Client: I have an antibody Fv designed against a carrier domain-containing protein from Streptomyces.

Target: MKVSTQDQVAEVWRELLELDAVAVDQDFFELGGHSMLAVQVLYRLTEVTGVELALEDFFELGTIEEVAAELDRQRADRPAAELVFEGEL

Starting design: VH: DVQLQESGPSLVKPSQTLSLTCSVTGDSVSSNPWSWIRKFPGNRLEYMGFVAFFDLTFYNPSLKSRISITRDTSKNQYYLDLNSVTTEDTATYYCANFSLEYWGQGTLVTVSA VL: DIVLTQSPATLSVTPGNSVSLSCRASQSVNRVLHWYQQKSHESPRLLIKYASTLESGIPSRFSGSGSGTDFTLSINSVETEDFGMYFCQQELALPLTFGGGTKLEIK

Folding the sequences together gives this model.
């Protein structure tokens, strides 16, 4: 069973911020995040999603739901050739 | 037991590129982000940037297109290149780990004609 | 950039007395403020992380307090090895920034 991008991002938040639960619309920095921790989050998100989100984009987005939506958007923007080989099989 | 050591020239002429090497022992350059910091005469410290996993970089906007930080994981080293230097780039240059807990001993680079 | 302003610029103290060093941020850095010591011809040494957490191996006479914009490093009963420069550093935002330093010197 495939987990949603939002669930993947939430798990990264919980692990790195050491929280039991997180609101998907609460700002990373209000939850105790900071710039160097954000770099670790980006590493984990690239590892689990395969999408390399820019550091500047992460700072502008700031929440689980916004980050997850952007990760989904970037995955959907793959070149049509990649979509043909991946999506039609 | 992490140790960092800077190496490179101590004198660089204006308009040239300042190139420094940081050698790391006791930890892997591939597993952590690694930083460059400089200290100007007068004790002002400036964070220059880092290189990290997947070659992710951050550069201080004050340095813009002049700076490049790269790494060689097979040698366990990372590098600073600062282009088009002026006398205002005279400083002691430090390499440091991500949390800025471990620092090299620093190397003074003088930019002079 | 987040500007950190340290005061005083210089503190003269007789060993055995206690001192407090101030760091003020231009905007809130929450508790993501660290303190360093730098002696002549040495690299910076991390003393306090996250405003108040003493780094391993640092003597207990050092302590930190504060949050938001106002932070204090306290040294209880200064010893001769404590003289040197002290810097605060914020890690909330990139670029990381440092205060201008406080020189602690013998009276």
């Amino acid at each position: 069973m495939k987990v949603s991008t939002q669930d993947q991002v939430a798990e990264v938040w919980r692990e790195l911020l050491e929280l039991d639960a997180v609101a998907v619309d609460q700002d990373f920095f209000e939850l105790g995040g900071h710039s160097m921790l954000a770099v670790q989050v980006l590493y984990r998100l690239t590892e689990v999603t395969g999408v390399e989100l820019a550091l500047e984009d992460f700072f502008e987005l700031g929440t689980i739901e916004e980050v997850a939506a952007e990760l989904d958007r970037q995955r959907a923007d793959r070149p049509a050739a990649e979509l043909v080989f991946e999506g039609e099989l | 037991d992490v140790q960092l050591q800077e190496s490179g020239p101590s004198l660089v002429k204006p308009s040239q590129t300042l190139s420094l090497t940081c050698s790391v022992t006791g930890d892997s350059v591939s597993s952590n982000p690694w930083s460059w910091i400089r200290k100007f005469p007068g004790n002002r410290l400036e964070y220059m940037g880092f290189v990290a996993f997947f070659d992710l970089t951050f550069y201080n906007p004050s340095l813009k297109s002049r700076i490049s930080i790269t790494r060689d994981t097979s040698k366990n080293q990372y590098y600073l290149d600062l282009n088009s230097v002026t006398t205002e780039d005279t400083a002691t240059y430090y390499c440091a780990n991500f949390s800025l807990e471990y620092w090299g001993q620093g190397t003074l680079v003088t930019v002079s004609a | 950039d987040i500007v950190l302003t340290q005061s005083p610029a210089t503190l003269s103290v007789t060993p055995g007395n206690s001192v407090s060093l101030s760091c003020r941020a231009s905007q809130s850095v929450n508790r993501v403020l660290h303190w360093y010591q730098q002696k002549s011809h040495e690299s910076p040494r991390l003393l306090i992380k996250y405003a108040s957490t003493l780094e391993s191996g640092i003597p207990s006479r050092f302590s930190g307090s504060g949050s938001g914009t106002d932070f204090t490093l306290s040294i209880n009963s200064v010893e001769t090895e404590d003289f040197g420069m002290y810097f605060c550093q914020q890690e909330l935002a990139l670029p990381l920034t440092f205060g201008g330093g406080t020189k602690l010197e013998i009276k």

How does it sit?

Consultant: All structures and outcomes here are computed predictions, not measurements. Numbering runs sequentially along each chain. VH phenylalanines 50, 53, 54, 58 and 98 cover the target's Met36, Val39, Tyr43, Thr46 and Leu55. VL surrounds the target's His34 and Ser35, with its third CDR hydrogen-bonding to Ser35 and also touching Met36 and Phe59.

Client: What does VL Tyr50Phe do? The tyrosine lies against the target's His34.

Consultant: Predicted affinity rises, so the change is kept. Phenylalanine holds the same contact, which suggests the ring is what matters, though the contacts don't explain the gain.

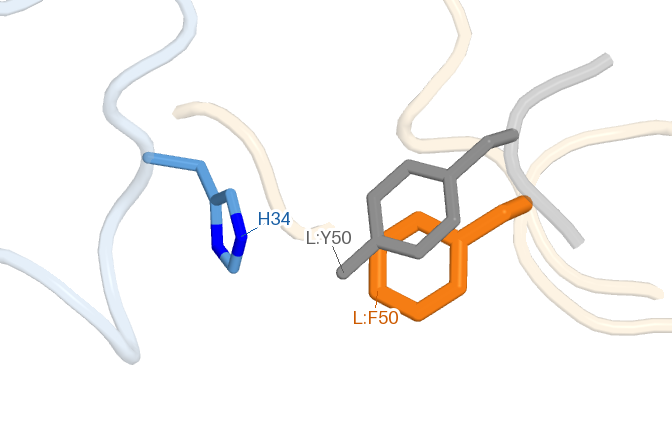
VL Tyr50Phe beside the target's His34, with the old side chain gray, the new one orange and target residues blue. Throughout, dashed lines are the polar contacts of just the one model drawn; the description keeps to bonds found in a majority of the models.

Client: And VH Phe50Trp, where the ring rests on the target's Val39 and Leu55?

Consultant: Predicted affinity falls. Tryptophan reaches both residues, and VL Leu92 picks up the target's Phe29, but VH Phe54 loses Thr46. The larger ring may nudge the interface out of position.

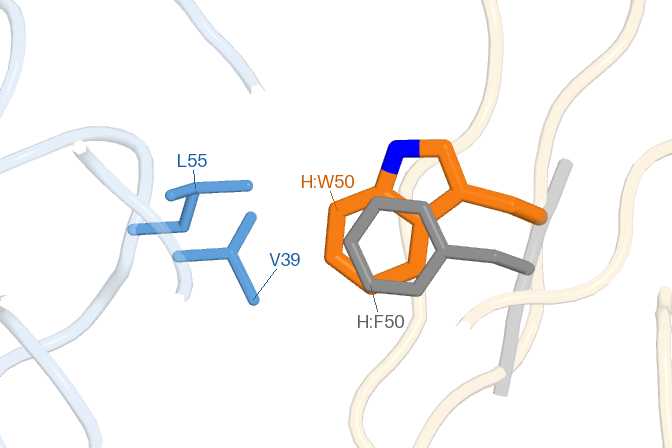
VH Phe50Trp with the target's Val39 and Leu55.

Client: What about VH Pro33Ser with VL Leu92Tyr? The proline grazes the target's Val39, while the leucine packs against His34 and makes two backbone hydrogen bonds to Ser35.

Consultant: The pair lowers predicted affinity. Serine makes no lasting contact, tyrosine gives up His34 and one hydrogen bond, and VH Phe54 leaves Thr46. Either change could be responsible.

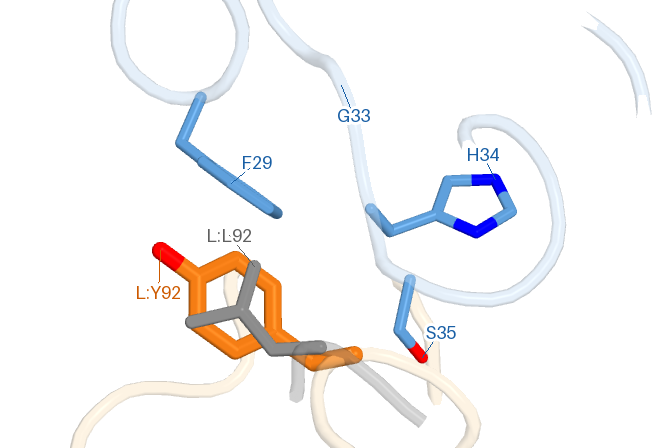
VL Leu92Tyr near the target's Phe29, His34 and Ser35.

Client: Suppose VH Phe50Gly joins VL Leu92Gln, replacing the ring on the target's Val39 and Leu55 and the leucine on His34 and Ser35.

Consultant: Predicted affinity falls sharply, and the mutant has no reliable binding mode. Removing two hydrophobic side chains probably costs too much packing, but I can't divide the blame.

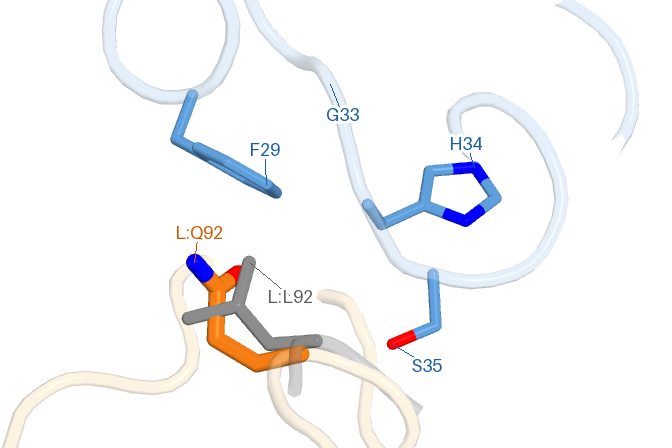
VL Leu92Gln, overlaid on the earlier design's pose, near the target's His34 and Ser35.

Client: How about VH Phe54Lys with VL Leu92Tyr? That phenylalanine covers the target's Tyr43 and Thr46, and the leucine is again at His34 and Ser35.

Consultant: There is a large fall in predicted affinity, with no trustworthy placement. The earlier Leu92Tyr mutant still docked, so a charge replacing a packing ring is suspect, although lysine isn't tested alone.

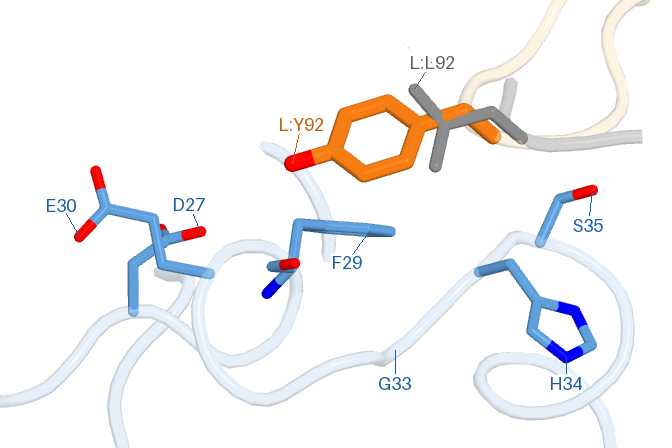
VL Leu92Tyr near the target's Phe29, Gly33, His34 and Ser35.

Client: VL Ala93 hydrogen-bonds to the target's Ser35 through its backbone. What happens with Ala93Ser?

Consultant: Predicted affinity is about level, and the alanine stays. Serine makes the same bond, and its hydroxyl apparently adds nothing.

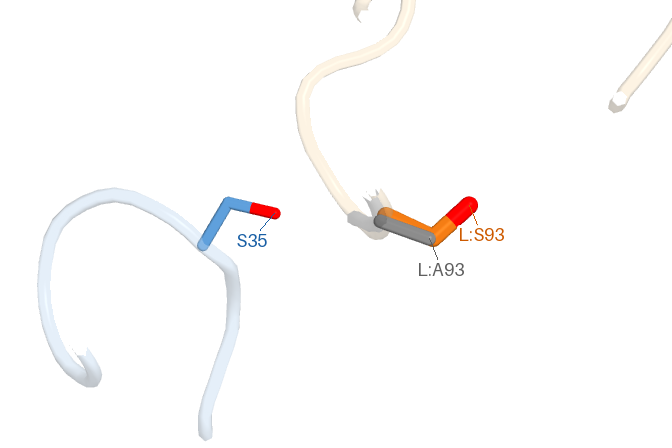
VL Ala93Ser with the target's Ser35.

Client: And VH Phe53Ser, at a ring lying on the target's Val39 and Tyr43?

Consultant: Here predicted affinity falls. Serine has no consistent contact with the target, likely being too short and polar to cover that helical surface.

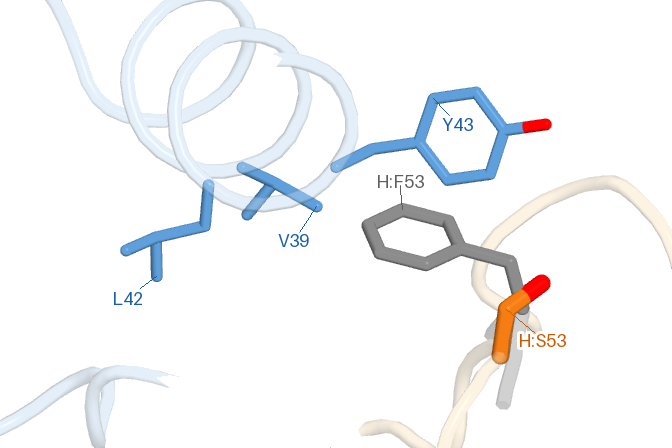
VH Phe53Ser with the target's Val39, Leu42 and Tyr43.

Client: VH Phe58 touches the target's Leu55. How does Phe58Leu fare?

Consultant: It brings predicted affinity down. Leucine still meets Leu55, and VL Glu91 gains packing on Met36, so the contacts offer no clear explanation. A broad ring may simply cover Leu55 better.

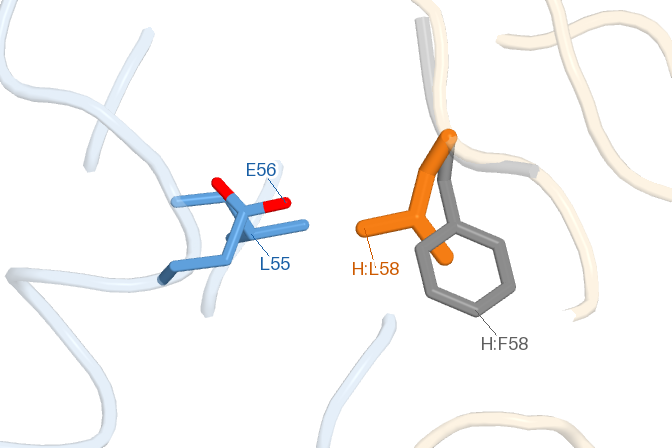
VH Phe58Leu with the target's Leu55 and Glu56.

Client: Take VH Phe98Ile with VL Leu94Ser. The phenylalanine contacts the target's Ser35 and Met36, and the leucine contacts Ser35, Leu55 and Phe59.

Consultant: Predicted affinity falls steeply, and the complex can't be modelled with confidence. Serine may leave a hydrophobic patch bare, or branched isoleucine may fit poorly beside Met36; this mutant can't separate the two.

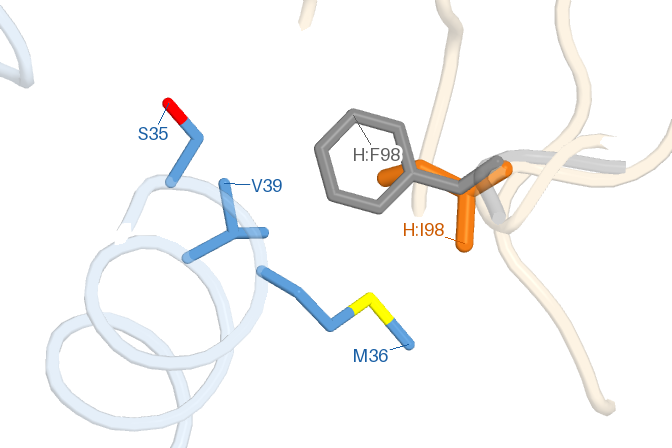
VH Phe98Ile, overlaid on the earlier design's pose, with the target's Ser35, Met36 and Val39.

Client: What of VL Ala93Leu, where alanine offers its backbone bond to the target's Ser35?

Consultant: Predicted affinity rises, making this the best design so far. That bond is lost, but leucine packs against the target's Phe29 and Phe59. A longer nonpolar side chain seems to reach rings that alanine and serine cannot.

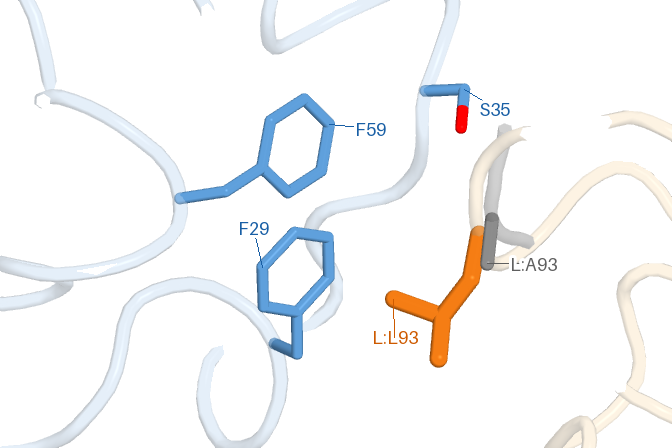
VL Ala93Leu with the target's Phe29, Ser35 and Phe59.

Client: And VL Leu92Ile by itself? The leucine still sits on the target's His34 and bonds to Ser35.

Consultant: A fall in predicted affinity follows. Isoleucine keeps both Ser35 bonds but trades His34 for Phe29, while VL Asn30 gains a hydrogen bond to Phe29's backbone. Branching nearer the backbone may suit this spot less well.

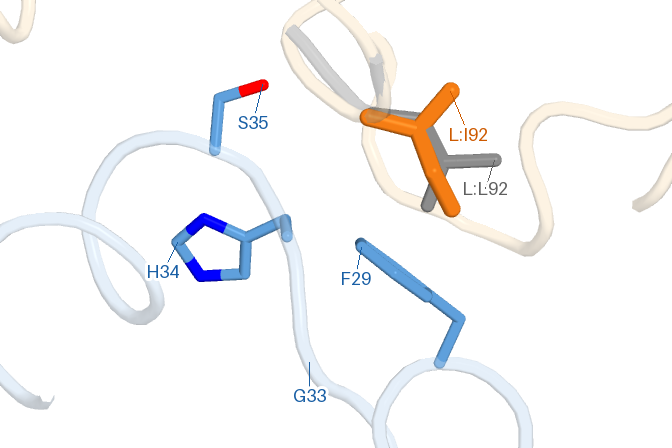
VL Leu92Ile with the target's Phe29, His34 and Ser35.

Client: VH Ser35 has no regular contact with the target. What does Ser35Gln do?

Consultant: It raises predicted affinity and is carried forward. Glutamine only brushes the target's Met36, but VH Pro33, VH Phe50 and VL Glu91 now pack on that methionine. VH Phe98 loses its packing on the target's Ser35 and Met36, and VL Leu92 drops a hydrogen bond. I infer that the gain comes from reshaping the pocket around Met36.

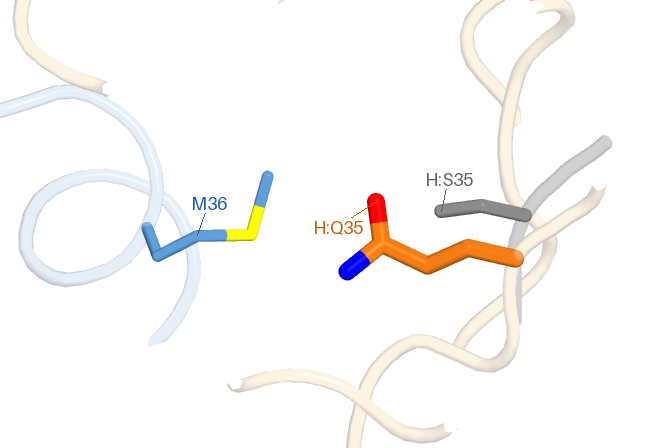
VH Ser35Gln with the target's Met36.

Client: What about VL Leu92Gly? Leucine now has the target's His34 and one backbone bond to Ser35.

Consultant: Predicted affinity falls a long way. Glycine still manages a backbone bond to Ser35, but the His34 packing is gone. Its flexibility may also loosen the loop.

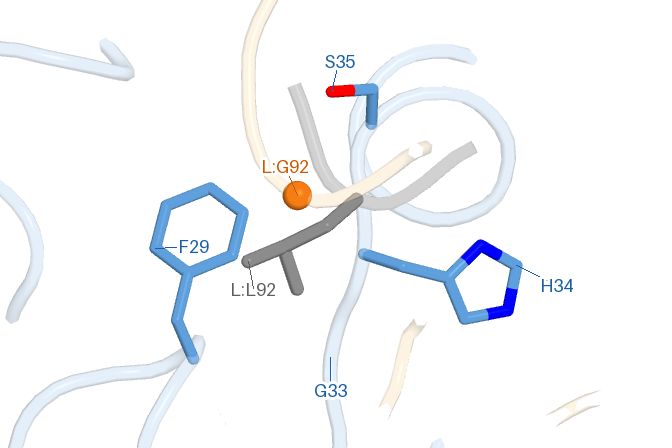
VL Leu92Gly with the target's Phe29, His34 and Ser35.

Client: Consider VH Ser31Val with VH Phe98Met. The serine has no stable contact, and the phenylalanine now only skims the target's Met36 and Gln40.

Consultant: Together they make predicted affinity rise, and both join the best design so far. Valine packs on the target's Tyr43, and methionine on Met36 and Gln40. VL residues 92 to 94 each gain a backbone bond to Ser35, though VH Phe54 leaves Tyr43 and VL Leu92 leaves His34. Added nonpolar cover and methionine's flexibility could both help, but neither change is isolated.

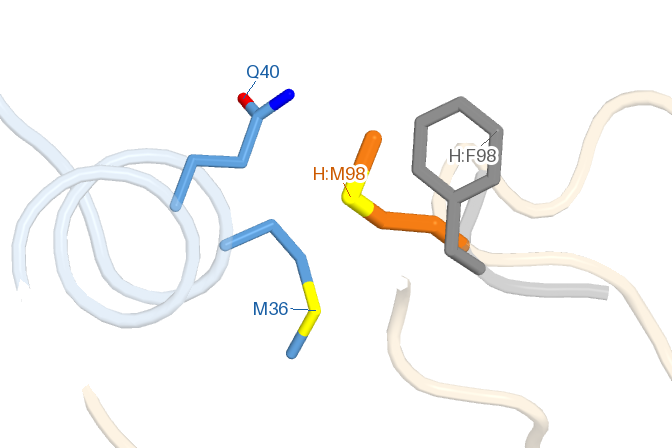
VH Phe98Met with the target's Met36 and Gln40.

Client: And VH Phe50Tyr with VL Leu94Phe? The phenylalanine now meets the target's Met36 and Val39; the leucine bonds to Ser35 and packs against it and Phe59.

Consultant: For that mutant, predicted affinity falls heavily. Tyrosine keeps only Val39. The new phenylalanine touches Ser35, Met36, Val39 and Leu55 but loses Phe59 and the hydrogen bond. VL Leu93 gains packing on Phe29 as VL Asn30 loses its bond there. Two enlarged side chains may crowd the same surface, though either could be the cause.

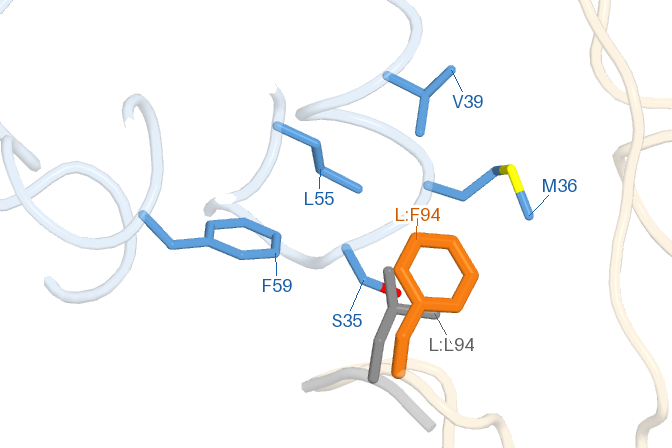
VL Leu94Phe with the target's Ser35, Met36, Val39, Leu55 and Phe59.

Client: VL Val32 leans on the target's His34. What does Val32Thr give?

Consultant: Predicted affinity hardly moves, and valine is retained. Threonine has a similar shape and keeps the contact, so a hydroxyl seems tolerable here.

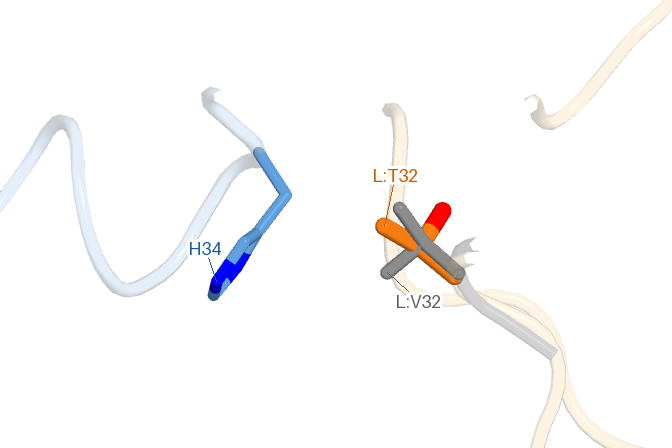
VL Val32Thr with the target's His34.

Client: How about VL Glu91Leu? The glutamate hydrogen-bonds to the target's His34, pairs backbone to backbone with Ser35 and packs on Met36.

Consultant: Predicted affinity falls. Leucine packs on His34 and bonds to Ser35 through its backbone, but the His34 hydrogen bond and Met36 contact disappear. VL residues 92 to 94 each lose a bond to Ser35 too. The carboxylate probably helps position the whole loop.

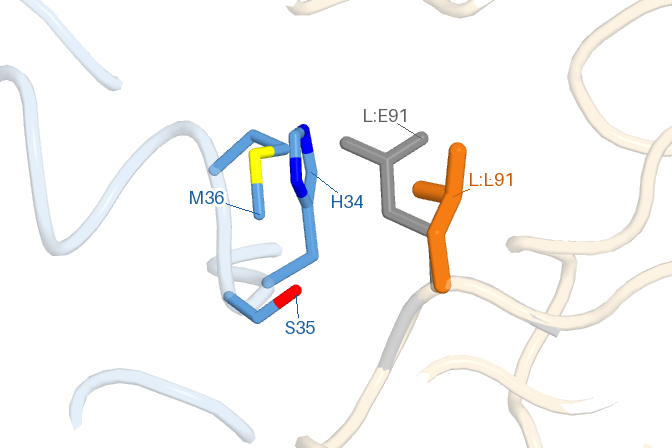
VL Glu91Leu with the target's His34, Ser35 and Met36.

Client: Which design is best overall?

Consultant: The one carrying VH Ser31Val, Ser35Gln and Phe98Met with VL Tyr50Phe and Ala93Leu. Its predicted affinity is far above the starting design's, and its interface is confidently modelled.

Final design: VH: DVQLQESGPSLVKPSQTLSLTCSVTGDSVSVNPWQWIRKFPGNRLEYMGFVAFFDLTFYNPSLKSRISITRDTSKNQYYLDLNSVTTEDTATYYCANMSLEYWGQGTLVTVSA VL: DIVLTQSPATLSVTPGNSVSLSCRASQSVNRVLHWYQQKSHESPRLLIKFASTLESGIPSRFSGSGSGTDFTLSINSVETEDFGMYFCQQELLLPLTFGGGTKLEIK

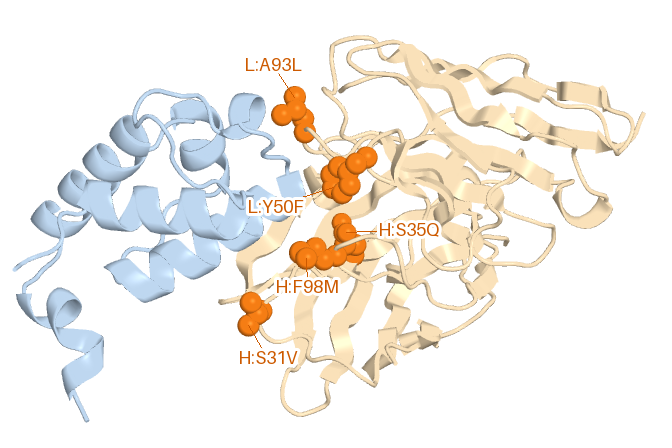
The whole final complex, with the target pale blue, the binder pale orange and side chains that differ from the start as orange spheres.

Client: So what does this target want from a binder?

Consultant: The predictions favor nonpolar cover around a hydrogen-bonded anchor. The anchor is the target's Ser35, held by the backbone of VL 91 to 94, while neighboring His34 takes a hydrogen bond from VL Glu91 and packing from VL Phe50 and a valine or threonine at VL 32. Leucines suit VL 92 to 94, with the latter two reaching the target's Phe59.

The target's Met36 is best enclosed, here by VH Pro33, Gln35, Phe50 and Met98 with VL Glu91 and Leu96. Its Val39, Tyr43, Thr46 and Leu55 favor hydrophobic partners, supplied by VH Val31 and the phenylalanines at VH 50, 53, 54 and 58.

The predictions argue against enlarging VH Phe50, shrinking VH Phe53 or Phe58, and replacing VL Glu91 with leucine or VL Leu92 with isoleucine or glycine. A charge at VH 54 and a different size at VL 94 also look risky, though that evidence comes only from paired changes.